Editing a nanobody against RraB

The target was RraB, a ribonuclease E inhibitor from Alphaproteobacteria, and its binding site posed a problem of mixed chemistry. Aspartates and an arginine shared a stretch of strands and loops with aromatic side chains and glycines. A binder had to cover the nonpolar patches while leaving the charged groups with partners or access to water.

Target sequence, possibly a single domain: MSLYDENEEVLRRMAAAGDDLGRPRPMDFSHLFPTREGAIAFARRVDAEGFTPVVRPYDKPGLPFDVTVTTAPMLPTCANVTATEQRLATLAAEQGGRPDGWGCFEA

Starting nanobody: QVQLQESGGGLVQAGGSLRLSCAASAAISSFRTMGWYRQAPGKERAAAAAASVAGTTYAADSVKGRFTISRDNAKNTVYLQMNSLKPEDTAVYYCAATRDWGGPFDYWGQGTQVTVSS

The predicted pose of the binder on its target:
């Protein structure tokens, strides 16, 4: 199942639970890193692109740093979510990081 | 095992304020989402307010502008400031937390009663 297909299913479930996906909202994307330096470098990079990063310790051997990135309000279409997730994953990979899911609240 | 302990509930007159606290036995930065649910008599438990680890927040329409959620990582505590209270806010309020995006909340407190008299 592709990343697009996985995100489509999540969004379908959100809509079925009553979320109006036509309303923009901030979205949070998480990434895990093996080093603090890599996490900080990724955070600075995405901050320069207009995202809001938060770096925190994470309780996972080998990947003890989390950077959760908040977007400006965006429409949660499957295309937008998947493109954002892939862009951030590419940037994270340059610093040894890996994506670890996304979330948002109802608008 | 993570433990969540609510405090600050009680009896208050309509128009009054209360601040609920939820103390966690683990660092609250280890949770992706923490929030407050409430269950009024005869009703299903529903989300009142929530905050993500990144600082995004949610409030149900019925409490927007009146309830404010905040986090104090140094004290491992999440707060719910409840202003302009109404009798319909009468409920048991539960603190809840999860480590994952999109999943059900994994950890729940035992609840604290808030009663708003008319």

All structures and binding effects described here were computed, and none was measured. Residues are numbered sequentially along each chain, not by an antibody scheme. Target residues are always labelled as such, and all others belong to the binder.

In the starting model, R32 of CDR1 formed salt bridges with target D66 and D100. CDR2 hydrogen-bonded to target D28 and packed around target F105, while W101 of CDR3 lay across target G101, W102 and G103. Each variant was made from the best design so far, called the template, and compared with it.

Variant 1. Per the model, A50Y/A51L probably lowered affinity for the target sharply. In CDR2, A50 had packed against target F105 and A51 had just grazed it. The variant gave no reliable binding pose, so its contacts could not be read. Two larger side chains may have crowded the phenyl ring or distorted the binder's own strand. The starting design remained the template.

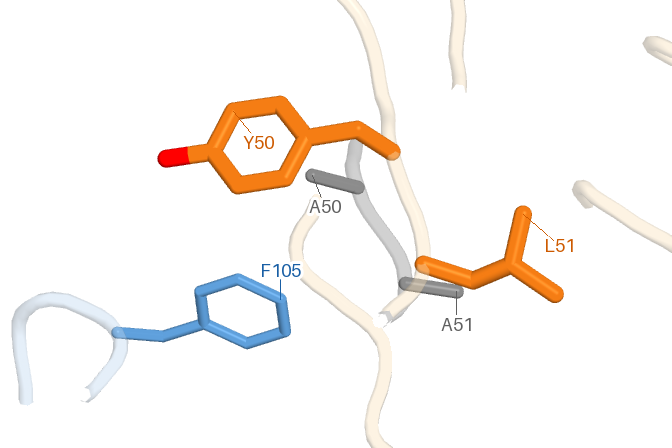
A50Y/A51L near target F105, with old side chains in gray, new ones in orange and target residues in blue. Only one of the repeated predictions is pictured each time, with dashes for its possible hydrogen bonds; the description keeps to bonds found in a majority of the models.

Variant 2. The S30E/W101Q variant's predicted affinity sank far below the template's. S30 in CDR1 had made only marginal contact with target R56, but W101 had covered target D28, T68 and G101 to G103 and hydrogen-bonded to target S30. No dependable pose emerged. Glycines leave backbone exposed for a flat ring to lie on, so losing the indole was a plausible cause, although the added glutamate could also have mattered. Neither edit was kept.

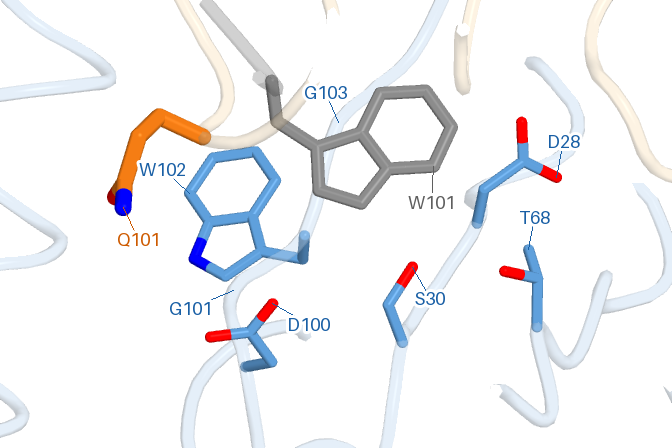
W101Q with target D28, S30, T68 and D100 to G103.

Variant 3. Relative to the template, S30H/R32G/T33S was predicted to bind far worse. Among these CDR1 edits, R32G removed the side chain that paired with target D66 and D100, and T33S trimmed one that rested on target F105. The model could not place the variant with confidence. Leaving two carboxylates without their positive partner probably contributed, and the template stayed as it was.

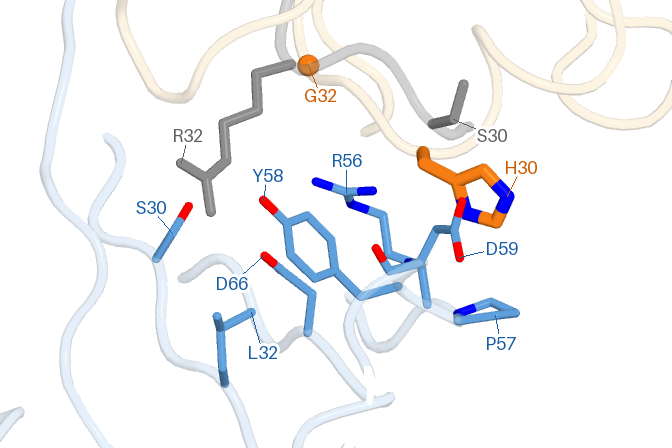
R32G and S30H, laid onto the template's pose, near target R56, Y58, D59 and D66.

Variant 4. What S29F/T56N did, basically, was give a large boost to predicted binding. In CDR1, S29 had offered a backbone hydrogen bond to target R56, whereas F29 packed on target Y58 and D59. In CDR2, T56 had hydrogen-bonded to target D28 and touched target T70, whereas N56 lay against target P26 and F105.

Nearby, S30 gained a hydrogen bond to target R56, and R32 moved away from that like charge and onto target Y58. V53 and W101 each lost a packing contact. A closer fit of CDR1 to the target's loop may explain the gain, though the two edits were not tested apart. Both entered the template.

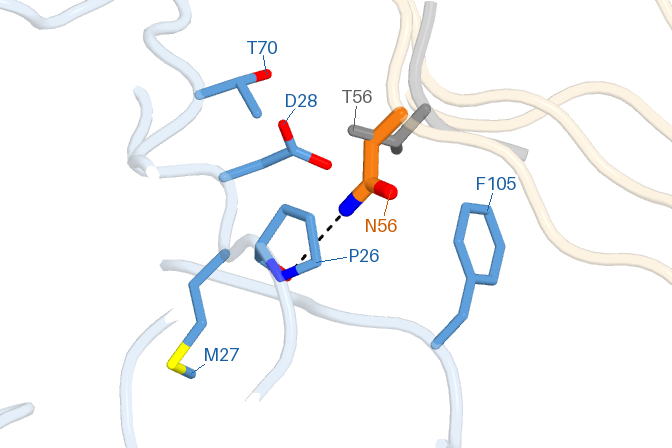
T56N with target P26, M27, D28, T70 and F105.

Variant 5. Per the model, S30N/R32K/G102N probably raised affinity for the target. N30 exchanged the serine's contacts with target R56 for packing on target Y58 and D59 and a hydrogen bond to the latter's backbone. K32 kept both of the arginine's salt bridges, although it sat near target R56. In CDR3, G102 had made no steady contact, while N102 reached target V10 and hydrogen-bonded to the backbone of target W102.

F29 lost its packing on the target's loop as N30 took up that surface. An asparagine amide can both donate and accept hydrogen bonds, and the two new links to the target's backbone plausibly helped. All three edits were carried forward.

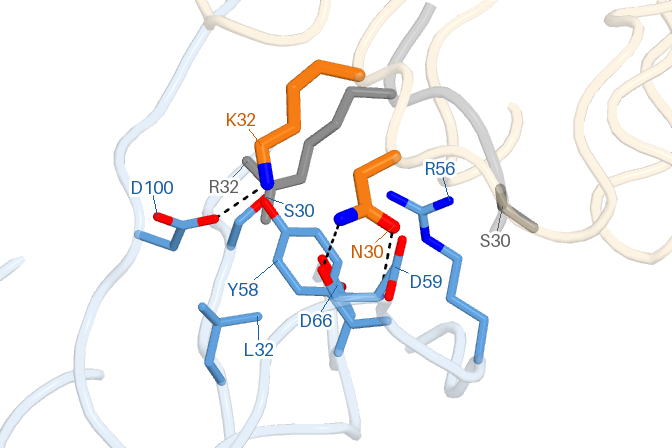
R32K and S30N with target R56, Y58, D59, D66 and D100.

Variant 6. The N30V/W101Y variant's computed affinity fell well below the template's. V30 packed on target R56, giving up the asparagine's hydrogen bond and its hold on target Y58 and D59. Y101 reproduced the tryptophan's contacts, including the hydrogen bond to target S30, while N102 slipped off target V10. The contacts pointed toward position 30, since valine has no polar side-chain atoms, but a smaller ring at 101 could also have fitted less well. The template was retained.

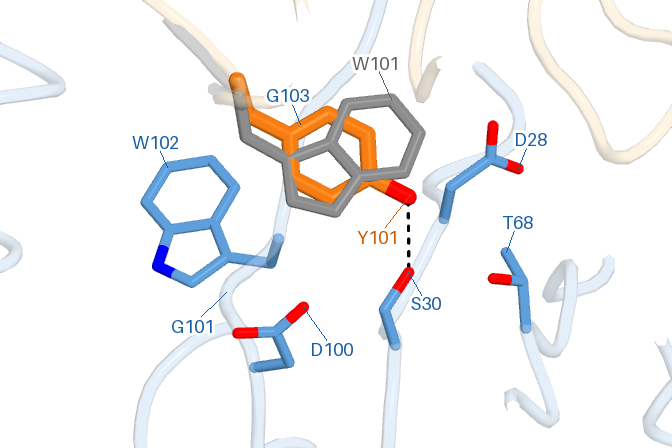
W101Y with target D28, S30, T68 and D100 to G103.

Variant 7. Relative to the template, G55D/Y58G/F105P probably bound about the same in the model. In CDR2, D55 made a new contact with target T52, while G58 gave up most of the tyrosine's packing on target F105 and E106. N56 gained a hydrogen bond to target D28. The binder's own position 105, in CDR3, had no steady contact before or after. Either the tyrosine contributed little or the gains offset its loss, and none of the edits was adopted.

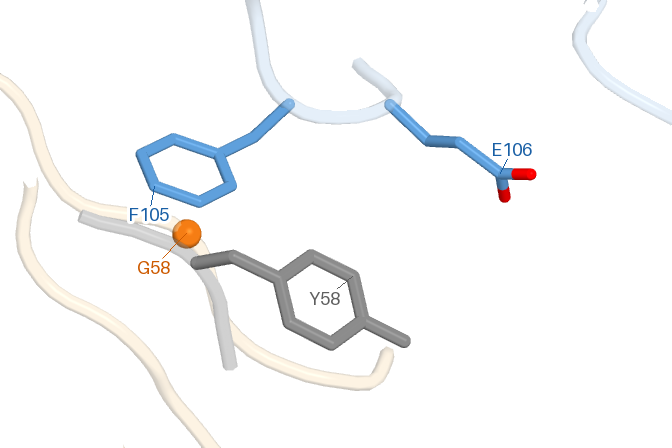
Y58G with target F105 and E106.

Variant 8. What N56W/N102S did was cut predicted binding severely. Both asparagines had hydrogen-bonded to the target's backbone, N56 at target P26 and N102 at target W102. The variant had no trustworthy pose. Tryptophan may have been too large for the space between target P26 and F105, and serine too short to replace the amide. The template was unchanged.

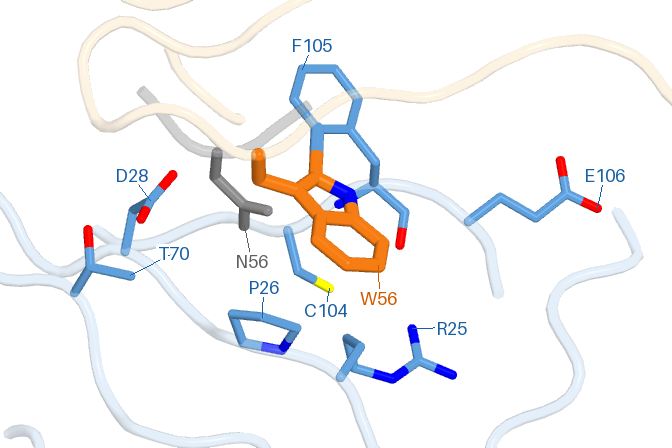
N56W with target R25, P26, D28, T70 and F105.

Variant 9. Per the model, T33V/Y58G probably boosted affinity for the target. V33 packed on target F105 as the threonine had, and G58 again left only a glancing contact with that ring. Valine has nearly the shape of threonine, with a methyl replacing the hydroxyl, which should suit a nonpolar neighbor. Y58G had also appeared in the neutral variant 7, hinting that valine mattered, but the accompanying edits differed and no new contact explained the gain. This pair became part of the template.

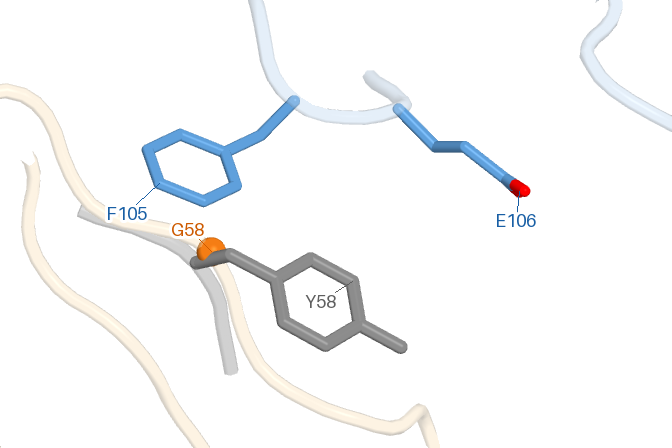
Y58G beside target F105 and E106.

Variant 10. The I28H/F31L/G58L variant's expected affinity dropped below the template's. In CDR1, I28 had spanned target P57, Y58 and D59, but H28 reached only the proline. L31 lost the backbone hydrogen bond that F31 had made to target R56, and K32 and N56 each lost a hydrogen bond too. L58 packed on target F105, and N30 and R99 found new partners in target D66 and D59, respectively. These gains apparently did not make up for the losses, and the edits were discarded.

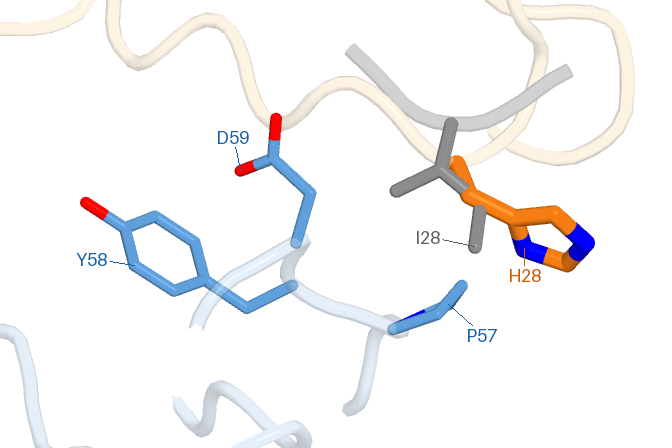
I28H with target P57, Y58 and D59.

Variant 11. Relative to the template, I28L/F29S/G58Y probably bound worse, by the model's estimate. L28 held none of the isoleucine's contacts with the target's loop. S29 traded a backbone hydrogen bond to target R56 for packing there and a hydrogen bond to the backbone of target P57. Y58 recovered its contacts with target F105 and E106, but A54 left target T68 and N56 lost its bond to target P26. Leucine and isoleucine are isomers, so branching may have mattered at 28, although the neighboring edit could also have moved the loop. The template stood.

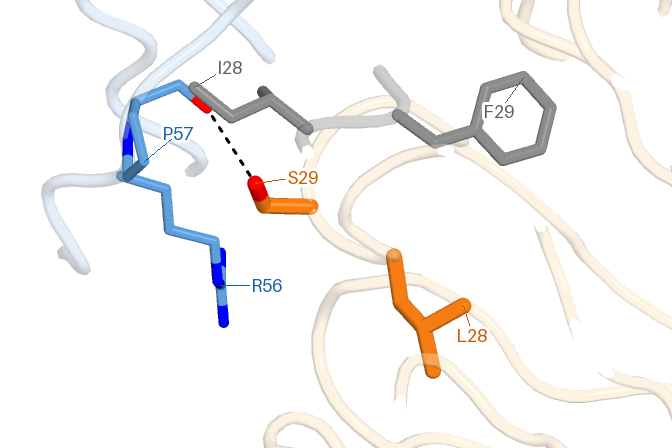
F29S and I28L near target R56 and P57, with the template laid onto the new pose.

Variant 12. What F31I/A51Y/G58P did was greatly reduce computed binding. F31 had bonded to target R56 through its backbone, while A51 and G58 had only brushed target F105. No convincing pose was found. As in variant 1, a large residue at 51 may have disturbed the binder's fold, and proline could have strained the strand at 58. None was carried forward.

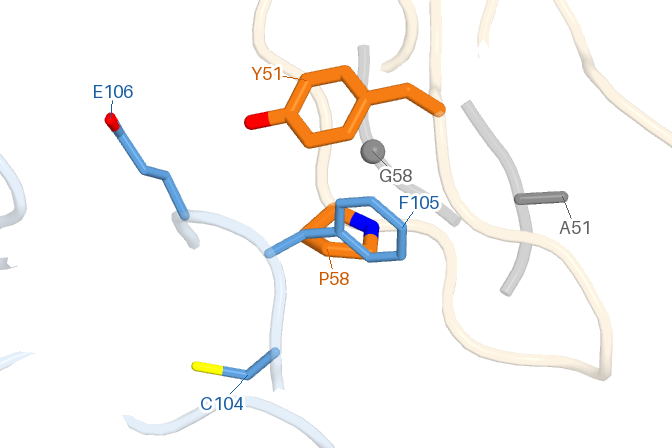
A51Y and G58P, laid onto the template's pose, near target C104, F105 and E106.

Variant 13. Per the model, N30G/F31L/A50T probably lowered affinity by a wide margin. G30 lost the asparagine's packing and its hydrogen bond to target D59, and L31 again lacked the backbone bond to target R56. T50 still packed on target F105, and W101 even gained contacts. The loosened CDR1 was the likeliest explanation, and the template was kept.

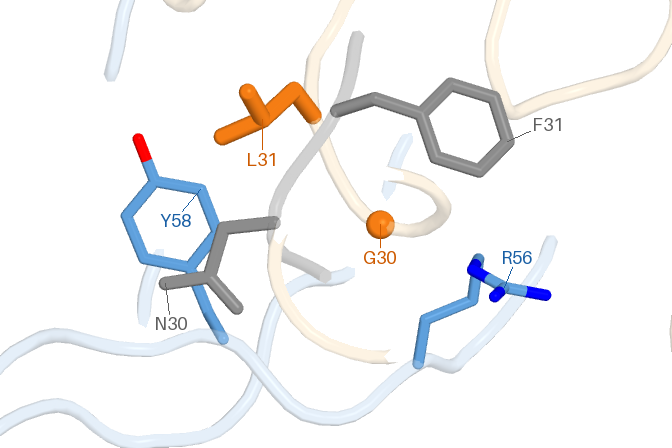
N30G and F31L near target R56 and Y58, with the template laid onto the new pose.

Variant 14. The F31Y/S52I variant's modelled affinity sank far below the template's. S52 in CDR2 had hydrogen-bonded to target D28 while fitting beside target F105. The model could not settle on a pose. Isoleucine would put a bulky hydrocarbon next to a carboxylate that had lost its donor, although the new hydroxyl at 31 could not be ruled out as a cause. Both edits were dropped.

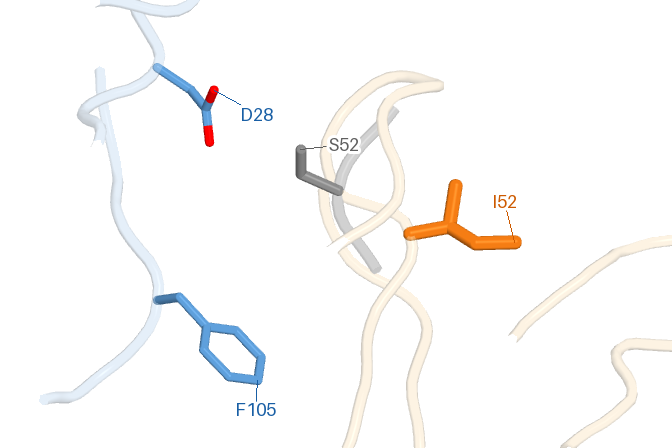
S52I with target D28 and F105.

Variant 15. Relative to the template, F29L/A51G/N102T was expected to bind worse. L29 kept the backbone hydrogen bond to target R56 and added packing on target P57, while G51 remained marginal to the interface. T102 touched target V10 but lost the asparagine's hydrogen bond to the backbone of target W102. That loss, or extra flexibility from the glycine, may have been responsible. The template did not change.

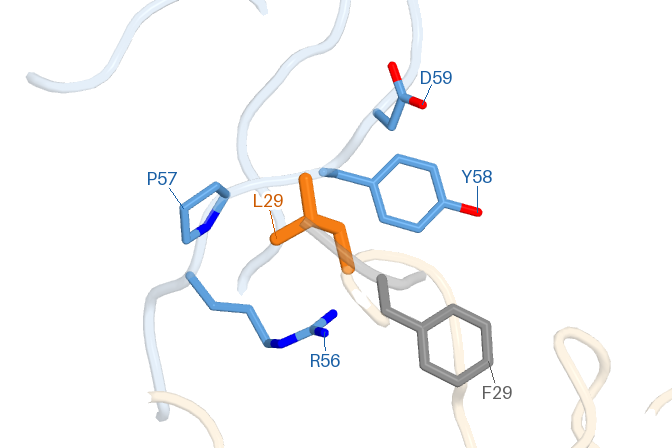
F29L with target R56, P57, Y58 and D59.

Variant 16. What K32R/G58Y did, basically, was reduce predicted binding. In this template, K32 paired with target D100 and hydrogen-bonded to target Y58. R32 bridged both target D66 and D100 and hydrogen-bonded to target S30, while Y58 again covered target F105 and E106. However, W101 lost its hydrogen bond to target S30 and its packing on target G101, and V53 left target R56. The larger arginine may have competed with the tryptophan, so a richer set of contacts at the edited positions could have come at a cost elsewhere. These reversions were not kept.

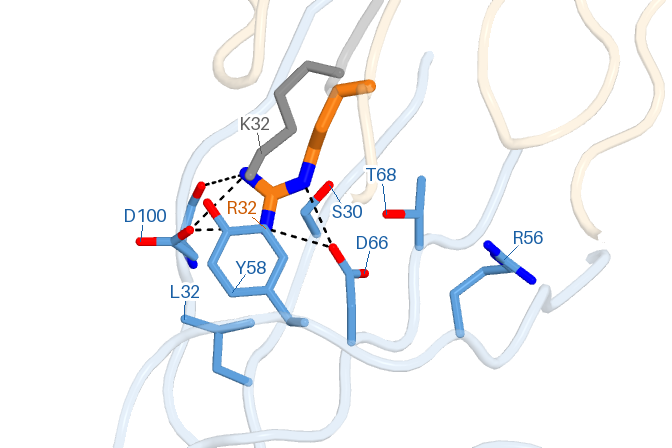
K32R with target S30, R56, Y58, D66 and D100.

Variant 17. Per the model, N30K/K32S/A54H probably weakened affinity drastically. The edits removed the amide that bonded to target D59 and the charge that paired with target D100, and placed a ring where A54 of CDR2 had fitted against target V54 and T68. No reliable pose resulted. A lysine at 30 apparently could not stand in for the one at 32, though crowding at 54 might have been enough on its own. The template was retained.

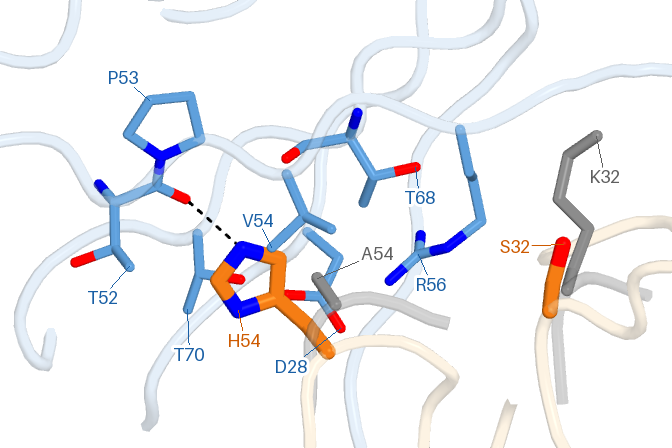
A54H and K32S with target D28, V54, R56, T68 and T70.

The best design overall was variant 9, carrying S29F/S30N/R32K/T33V/T56N/Y58G/G102N. It was predicted to bind far better than the starting nanobody, with a confidently modelled interface.

Final sequence: QVQLQESGGGLVQAGGSLRLSCAASAAIFNFKVMGWYRQAPGKERAAAAAASVAGNTGAADSVKGRFTISRDNAKNTVYLQMNSLKPEDTAVYYCAATRDWNGPFDYWGQGTQVTVSS

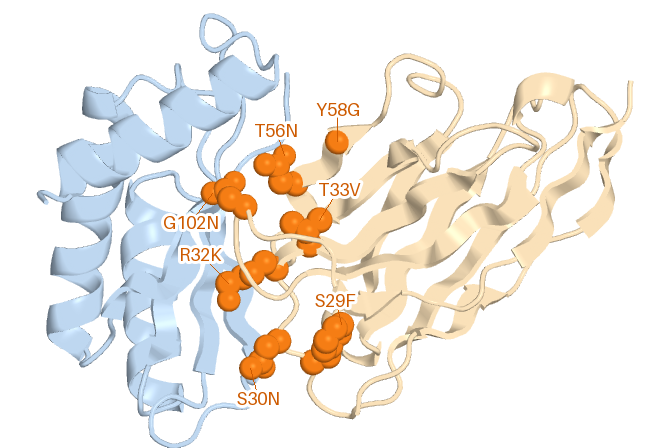
The final complex, with the target in pale blue, the binder in pale orange and side chains that differ from the start as orange spheres.

Because edits always came in groups, the preferences of single positions remain inferences. In CDR1, the predictions favored I28 and N30 against the loop at target P57 to D59, with phenylalanines at 29 and 31 whose backbones bonded to target R56. They also favored a positive charge at 32 facing target D100, with lysine in the best combination.

Around target F105, the predictions favored compact residues: V33, A50 and A51, with glycine sufficient at 58. S52 supplied a small donor for target D28, and V53 and A54 fitted against target T68. W101 provided a broad ring over target G101 to G103, while asparagines at 30, 56 and 102 hydrogen-bonded to the target's backbone. The changes to avoid, on these predictions, were added bulk at 50, 51, 52, 54 or 56, loss of the charge at 32, and replacement of F31, W101 or those three asparagines.